User: The target is an Hpt domain-containing protein from Flavobacterium: MEEPNFTYLNSLTAGDKAFEEKILKIIITEFPEEKNLYLNNIILNKLDQAANNVHKIKHKISLLGLEQSYGLASQHELNLINDNSILHEDFTEILNTINRFLKEL
The starting design is an 81-residue minibinder: MSREELERRIEERRERLIMEILRAIARLIDMVVELLRRGGVTREEILELIEKFEGVLEIAKRVVEEEEEEEEEEEEELWRV

Computed backbone of the complex, before any changes:
Amino acid sequence: MEEPNFTYLNSLTAGDKAFEEKILKIIITEFPEEKNLYLNNIILNKLDQAANNVHKIKHKISLLGLEQSYGLASQHELNLINDNSILHEDFTEILNTINRFLKEL
Amino acid sequence: MSREELERRIEERRERLIMEILRAIARLIDMVVELLRRGGVTREEILELIEKFEGVLEIAKRVVEEEEEEEEEEEEELWRV
């Protein structure tokens, strides 16, 4: 089971904890709003706009070391552009996993 | 704190910030070098690398924007009497 982690972020910042914390602060601050925007656009059936939300969220998914989830998010984004939301439930589980992780920090 | 000291601290933070960003870009360049050494690079791997660059540049921009907001708040507080 894939779990959020800081391996990629640590490599990217070369172990600079101050920089890691700046980036993490942005993720913590922005992720809840990005999640809410995504969910609202799905409810309103605005799938092109939901795809834009997924695009921004997937980069945070990558920064949290979730390579398999990043792949799923990329496919979900492409599916949404083509009016297909088949991966919505799987993507929502990724969002819930990240939300739980960020709350425990 | 004096106005001159605040300006010096802001400059030091900006210098540190640009160095942090340059190190992140250097890590991305290392990924390119590793991919080239391996050979047999697929189109999917090239696109994934481009996506990683995009993600790093986006987060770096957000860090710079947040730093600018903090600088503005500090200057406003110093101006208040």
How does it sit?

Model: Every structure and outcome here is computed, not measured. The binder lays two helices against the target. From the first, Glu20 and Arg23 form salt bridges with target Lys22 and Asp16. From the second, Val56, Ile59 and Val63 cover a hydrophobic patch that includes target Leu12, Phe19, Ile23 and Ile26, while Glu51 and Glu54 reach target Lys58, Tyr70 and His55.

User: With that as the baseline, what do Glu20Met, Arg27Ser and Glu54Asp do?

Model: Glu20 pairs with target Lys22, while Arg27 and Glu54 hydrogen-bond to target Ser11 and His55. The design is predicted to be deleterious. Ser27 and Asp54 still form hydrogen bonds, but neutral Met20 loses the salt bridge. That may contribute, as may the loss of Glu51's bond to target Tyr70.

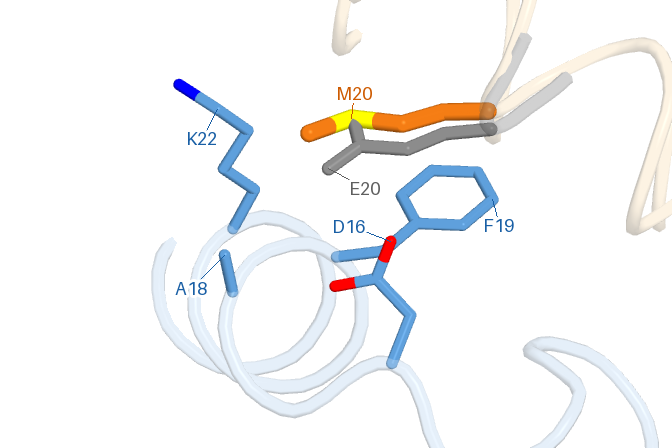
Glu20Met near target Asp16, Phe19 and Lys22, with the old side chain gray, the new one orange and target residues blue. The close-ups each come from a single predicted structure, whose polar contacts are dashed; the text counts only contacts that most of the models share.

User: What about Met31Ile, Glu51Arg and Glu58Gln?

Model: Met31 and Glu58 contribute little contact, whereas Glu51 bonds with target Lys58 and Tyr70. This combination is predicted to be strongly deleterious, and no reliable binding arrangement emerges. Placing a positive arginine beside that lysine is a plausible cause.

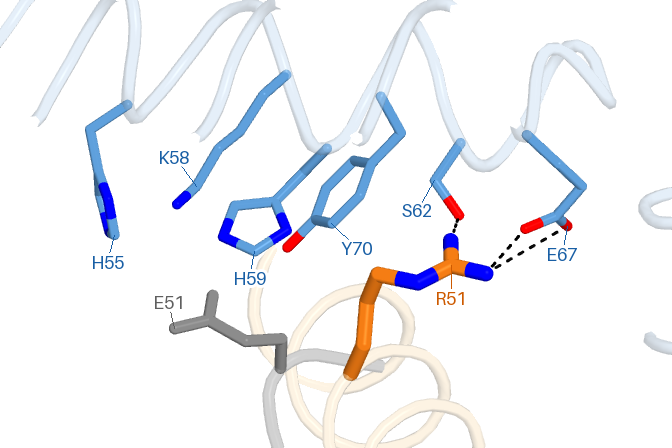
Glu51Arg with target Lys58, His59 and Tyr70.

User: And Arg23Leu, Met31Phe and Glu58Asn?

Model: Arg23 pairs with target Asp16, Met31 has no lasting partner, and Glu58 grazes target His55 and His59. The result is predicted to be deleterious. Leu23 and Phe31 engage nothing, and Asn58 only brushes target His59. Losing Arg23's salt bridge, along with Glu20's, probably matters.

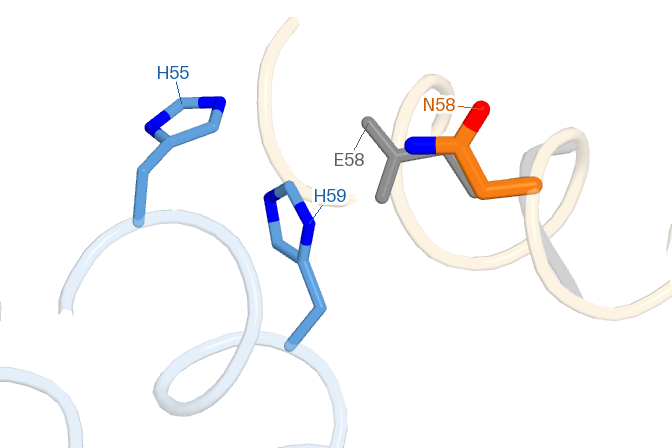
Glu58Asn beside target His55 and His59.

User: How do Glu48His, Val63Leu and Glu70Gln fare?

Model: Glu48 has no stable partner, Val63 rests on target Phe19, Lys22 and Ile26, and Glu70 pairs with target Lys25. Together the substitutions are predicted to be beneficial, and this becomes the baseline. His48 hydrogen-bonds to target Glu67 and leans on target Tyr70, while the larger Leu63 keeps valine's partners. The new contacts and perhaps a fuller fit may outweigh the salt bridge that Gln70 gives up.

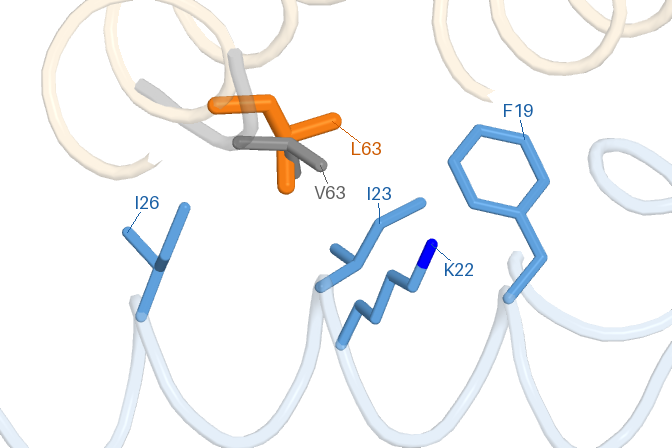
Val63Leu against target Phe19, Lys22, Ile23 and Ile26.

User: What happens with Arg16Phe, Ala24Ile, Glu51Val and Ile59Trp?

Model: Arg16 sits near the like-charged target Lys22, Ala24 touches target Leu12, and Glu51 bonds with target Lys58 and Tyr70. Ile59 nestles among target Ile23, Ile26 and Leu63. The set is predicted to be strongly deleterious. The binder shifts, bringing Trp59 against target Tyr8, Leu12 and Leu63, and the polar bonds at binder positions 48 and 51 vanish. Tryptophan may be too bulky for the original site.

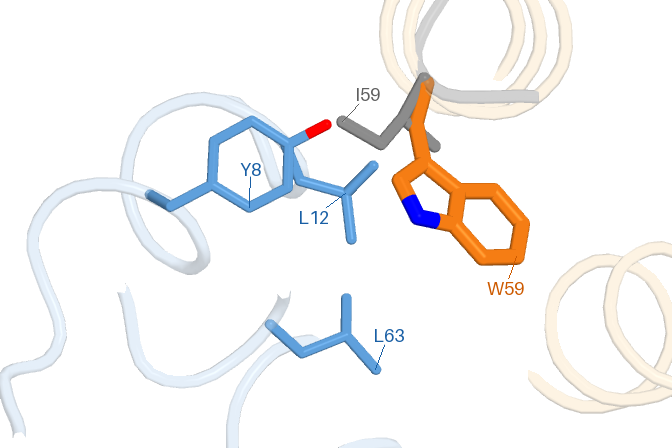
Ile59Trp with target Tyr8, Leu12 and Leu63, the old binder overlaid on the new pose.

User: And Arg27Lys, Glu54Ala, Glu58Lys and Leu63Lys?

Model: Arg27 bonds to target Ser11's backbone and Glu54 to target His55. Glu58 skims target His59, and Leu63 covers target Phe19, Lys22 and Ile26. These are predicted to be strongly deleterious, leaving the binder's placement uncertain. Lys63 would put a charge on a hydrophobic surface beside another lysine, which is one likely problem.

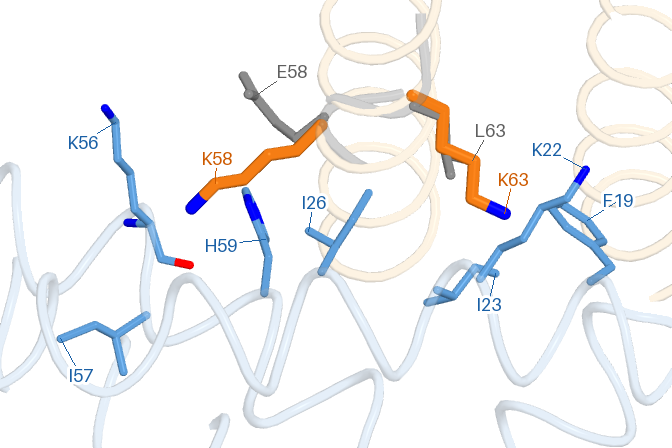
Leu63Lys and Glu58Lys, overlaid on the earlier pose, near target Phe19, Lys22, Ile26 and His59.

User: What of Arg27His, His48Phe, Val56Ala and Glu58Asp?

Model: Arg27 and His48 hydrogen-bond to target Ser11 and Glu67, Val56 touches target Leu12, and Glu58 is marginal. The design is predicted to be deleterious. His27 and Phe48 stay in contact but lose those bonds, and the shorter Ala56 and Asp58 fall out of reach. Several modest losses probably add up.

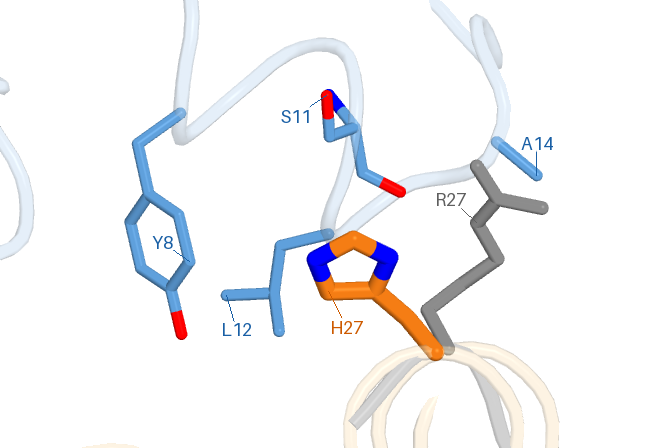
Arg27His near target Tyr8, Ser11, Leu12 and Ala14.

User: How about Glu20Leu, Met31Ala, Val33Glu and Glu51Asp?

Model: Glu20 pairs with target Lys22, and Glu51 with target Lys58 and Tyr70. Met31 grazes target Tyr8, and Val33 is off the interface. This group is predicted to be strongly deleterious. Leu20 lies against target Asp16 and Phe19 without a salt bridge, and Asp51 keeps target Lys58 but loses Tyr70. These losses may contribute, though they don't clearly explain so large a drop.

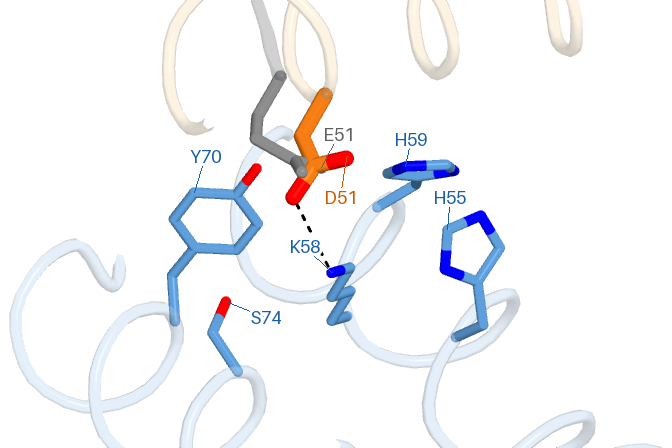
Glu51Asp with target Lys58, His59 and Tyr70.

User: And Leu28Met, His48Leu and Glu51Gln?

Model: Leu28 touches target Leu12, His48 bonds to target Glu67, and Glu51 engages target Lys58 and Tyr70. The trio is predicted to be deleterious. Met28 still meets target Leu12, and Leu48 and Gln51 both stay against target Tyr70. However, the links to target Glu67 and Lys58 disappear, suggesting that packing alone is insufficient here.

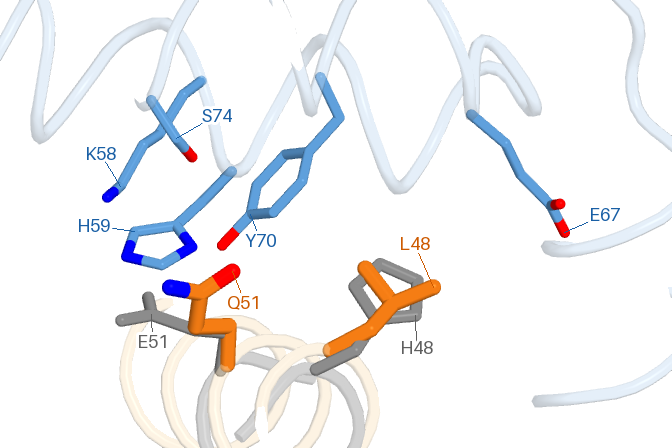
Glu51Gln and His48Leu near target Lys58, Glu67 and Tyr70.

User: What do Glu20Leu, Arg23His and Leu63Ala do?

Model: Glu20 and Arg23 pair with target Lys22 and Asp16, and Leu63 covers target Phe19, Lys22 and Ile26. The combination is predicted to be strongly deleterious. Both salt bridges go, and Ala63 scarcely reaches leucine's partners. His23 finds target Ser11's backbone and binder Glu67 picks up target Lys22, but these apparently cannot compensate.

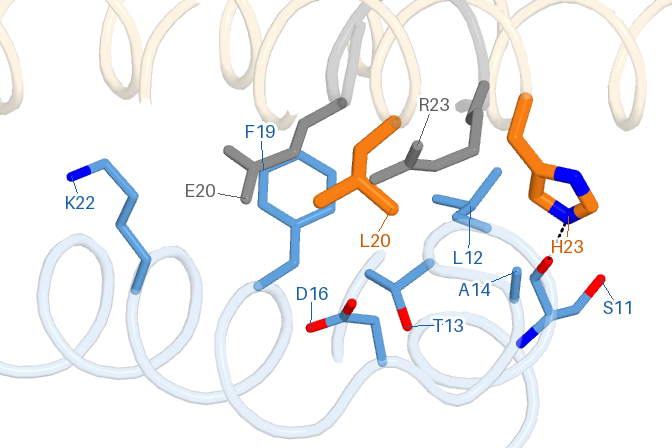
Glu20Leu and Arg23His near target Ser11, Asp16, Phe19 and Lys22.

User: Suppose Glu20Leu and Leu63Ala come with Glu51Asp and Val81Gln?

Model: Glu20 and Leu63 both meet target Phe19 and Lys22, Glu51 bonds with target Lys58 and Tyr70, and Val81 is away from the interface. This is predicted to be deleterious. Ala63 retains only target Lys22, and Asp51 only target Lys58. New salt bridges from binder Arg16 and Glu66 may partly offset the thinner packing and the bridges lost by Glu20 and Arg23.

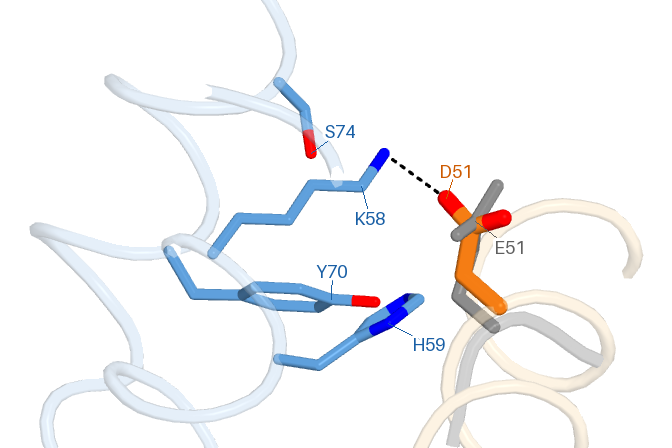
Glu51Asp beside target Lys58, His59 and Tyr70.

User: And Arg16Leu, Ile21Leu, Ala24Gly and Glu54Phe?

Model: Arg16 lies near target Lys22, Ile21 brushes target Phe19, Ala24 touches target Leu12, and Glu54 bonds to target His55. These substitutions are predicted to be strongly deleterious. All the new residues make only glancing contact, and Glu51 lets go of target Tyr70. Phenylalanine cannot replace Glu54's hydrogen bond, and glycine may loosen the helix.

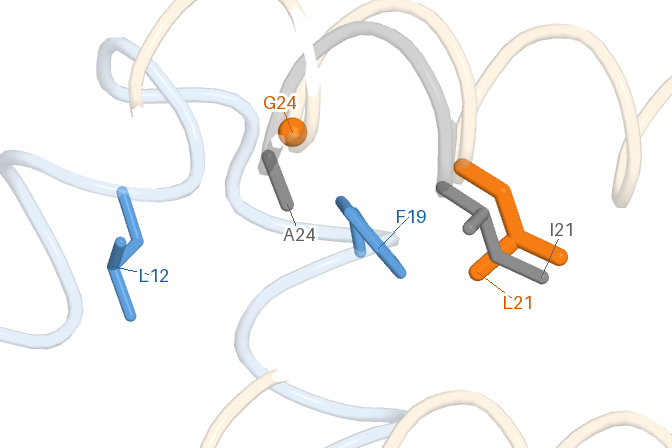
Ala24Gly and Ile21Leu near target Leu12 and Phe19.

User: What about Arg23Ile, Glu51Leu, Glu54Ile and Leu63Ala?

Model: Arg23, Glu51 and Glu54 make polar bonds with target Asp16, Lys58 and His55, respectively, and Leu63 covers the patch around target Phe19. The design is predicted to be strongly deleterious, with no dependable model of the complex. Removing those polar groups while shrinking a hydrophobic anchor probably leaves too little to position the binder.

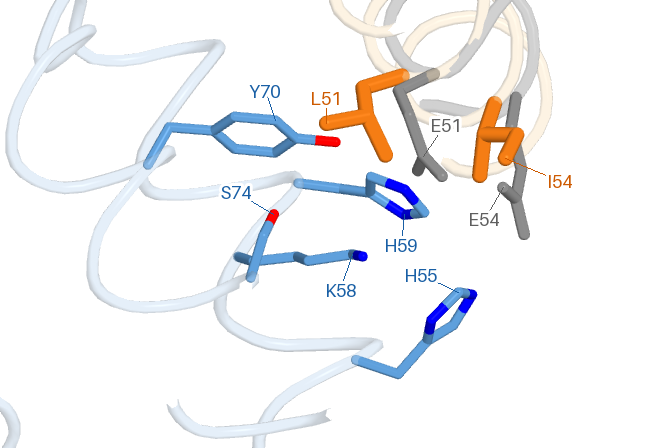
Glu51Leu and Glu54Ile, overlaid on the earlier pose, near target His55, Lys58, His59 and Tyr70.

User: How do Arg37Asn, Glu51Asp, Ile59Leu and Glu66Ala fare?

Model: Arg37 is off the interface, and Glu51 engages target Lys58 and Tyr70. Ile59 meets target Ile23, Ile26 and Leu63, and Glu66 skims target Ile26. This set is predicted to be beneficial and becomes the baseline. Asp51 keeps target Tyr70 but drops Lys58, Leu59 keeps target Ile23 and Leu63, and binder Lys52 gains target Tyr8. The contacts don't clearly explain the gain, and Asp51 also appears in deleterious designs, so no single substitution earns the credit.

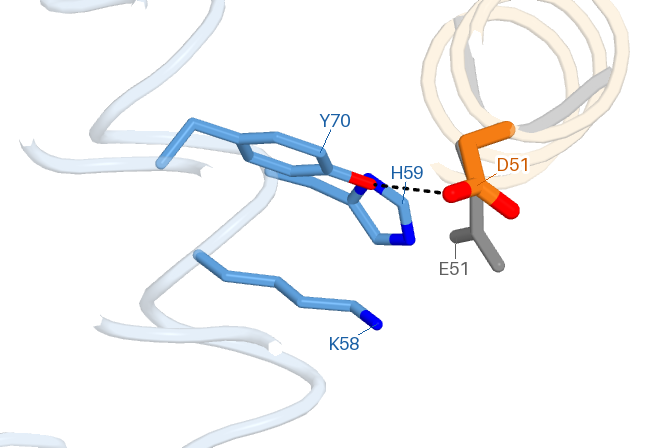
Glu51Asp near target Lys58, His59 and Tyr70.

User: From there, what do Glu20Leu, Arg27Met and Lys61Glu do?

Model: Glu20 pairs with target Lys22, Arg27 bonds to target Ser11, and Lys61 has no regular partner. The result is predicted to be deleterious. Leu20 settles against target Thr13 and Phe19, and Met27 against target Tyr8, Ser11 and Leu12. This packing seems a poor trade for their polar bonds, especially as Arg23 and His48 lose theirs too.

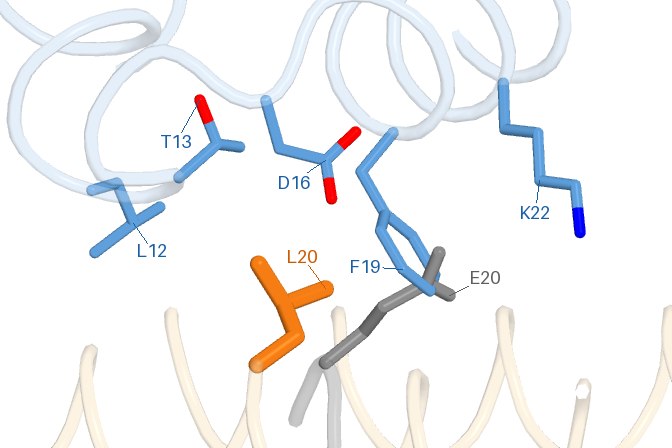
Glu20Leu near target Thr13, Asp16, Phe19 and Lys22.

User: And Ala24Ser, Asp51Tyr, Leu59Val and Ala66Glu?

Model: Ala24 grazes target Leu12 and Phe19, Asp51 bonds to target Tyr70, Leu59 meets target Ile23 and Leu63, and Ala66 brushes target Ile26. The combination is predicted to be strongly deleterious. Ser24 gains a bond to target Leu12's backbone, but Tyr51 loses its hydrogen bond and the shorter Val59 no longer reaches target Leu63. Glu66 also sits near target Glu30, possibly adding repulsion.

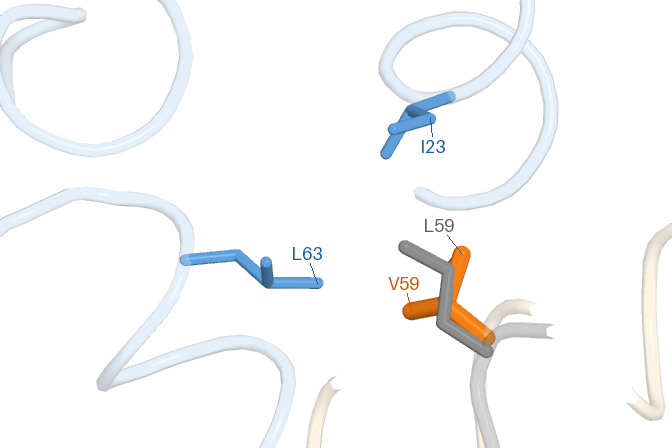
Leu59Val with target Ile23 and Leu63.

User: What about Glu20Leu, Ile29Ala and Met31Ala?

Model: Only Glu20 steadily touches the target, at Phe19 and Lys22, and it also lies near the like-charged target Asp16. The design is predicted to be deleterious. Leu20 removes that repulsion but forfeits the salt bridge, and His48 loses target Glu67. The bridge may be worth more than the repulsion costs, though the alanines could also weaken the binder's fold.

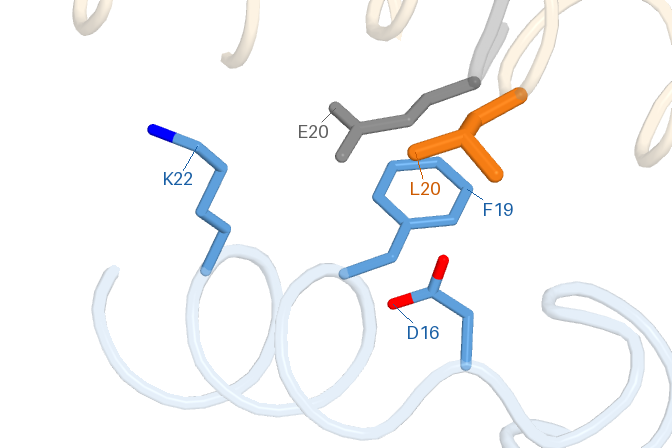
Glu20Leu with target Asp16, Phe19 and Lys22.

User: And Glu20Leu, Arg27Met and Arg80Asn?

Model: Glu20 and Arg27 bond with target Lys22 and Ser11, while Arg80 has no persistent contact. These are predicted to be strongly deleterious. The binder moves, with Leu20 against target Phe19 and Met27 against target Tyr8 and Ser11, and the polar bonds from positions 20, 23, 27 and 48 are gone. The contacts don't make clear why this fares worse than the version with Lys61Glu.

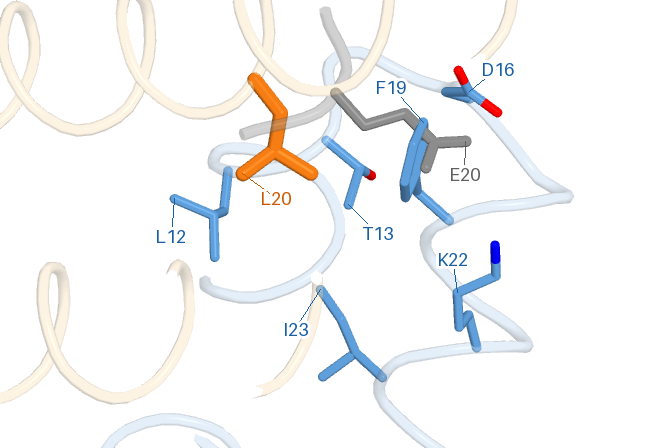
Glu20Leu among target Leu12, Asp16, Phe19, Lys22 and Ile23.

User: Which design is best overall, and what does this target want?

Model: The best carries Arg37Asn, Glu48His, Glu51Asp, Ile59Leu, Val63Leu, Glu66Ala and Glu70Gln, and its interface is predicted with confidence: MSREELERRIEERRERLIMEILRAIARLIDMVVELLNRGGVTREEILHLIDKFEGVLELAKRLVEAEEEQEEEEEEELWRV

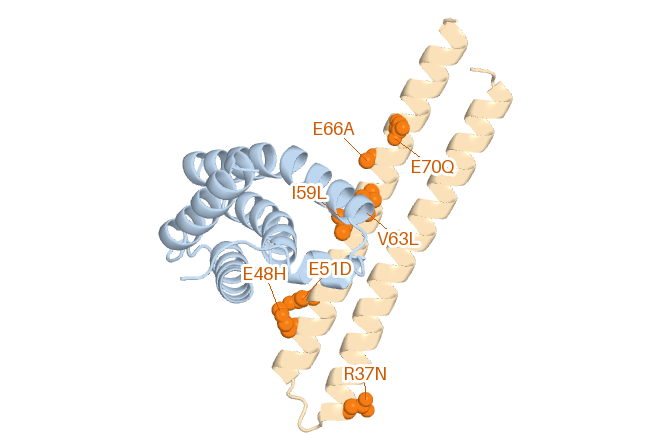
The final complex, with the target pale blue, the binder pale orange and side chains that differ from the start as orange spheres.

The predictions favor a hydrophobic center of medium-sized side chains. Binder Leu59 meets target Ile23 and Leu63, binder Leu63 meets target Phe19 and Lys22, and binder Leu28 and Val56 cover target Leu12.

Around that center, they favor matched polar partners. Binder Glu20, Arg23 and Arg27 serve target Lys22, Asp16 and Ser11. A histidine at binder position 48 and acids at 51 and 54 serve target Glu67, Tyr70 and His55. Binder Lys52 and Arg62 pair with target Glu67 and Glu30, though neither is ever varied.

They disfavor hydrophobic replacements at binder positions 20, 23, 27, 48, 51 and 54, as well as arginine at 51, tryptophan or valine at 59, and alanine or lysine at 63. Because the substitutions always come in groups, each of these preferences remains an inference.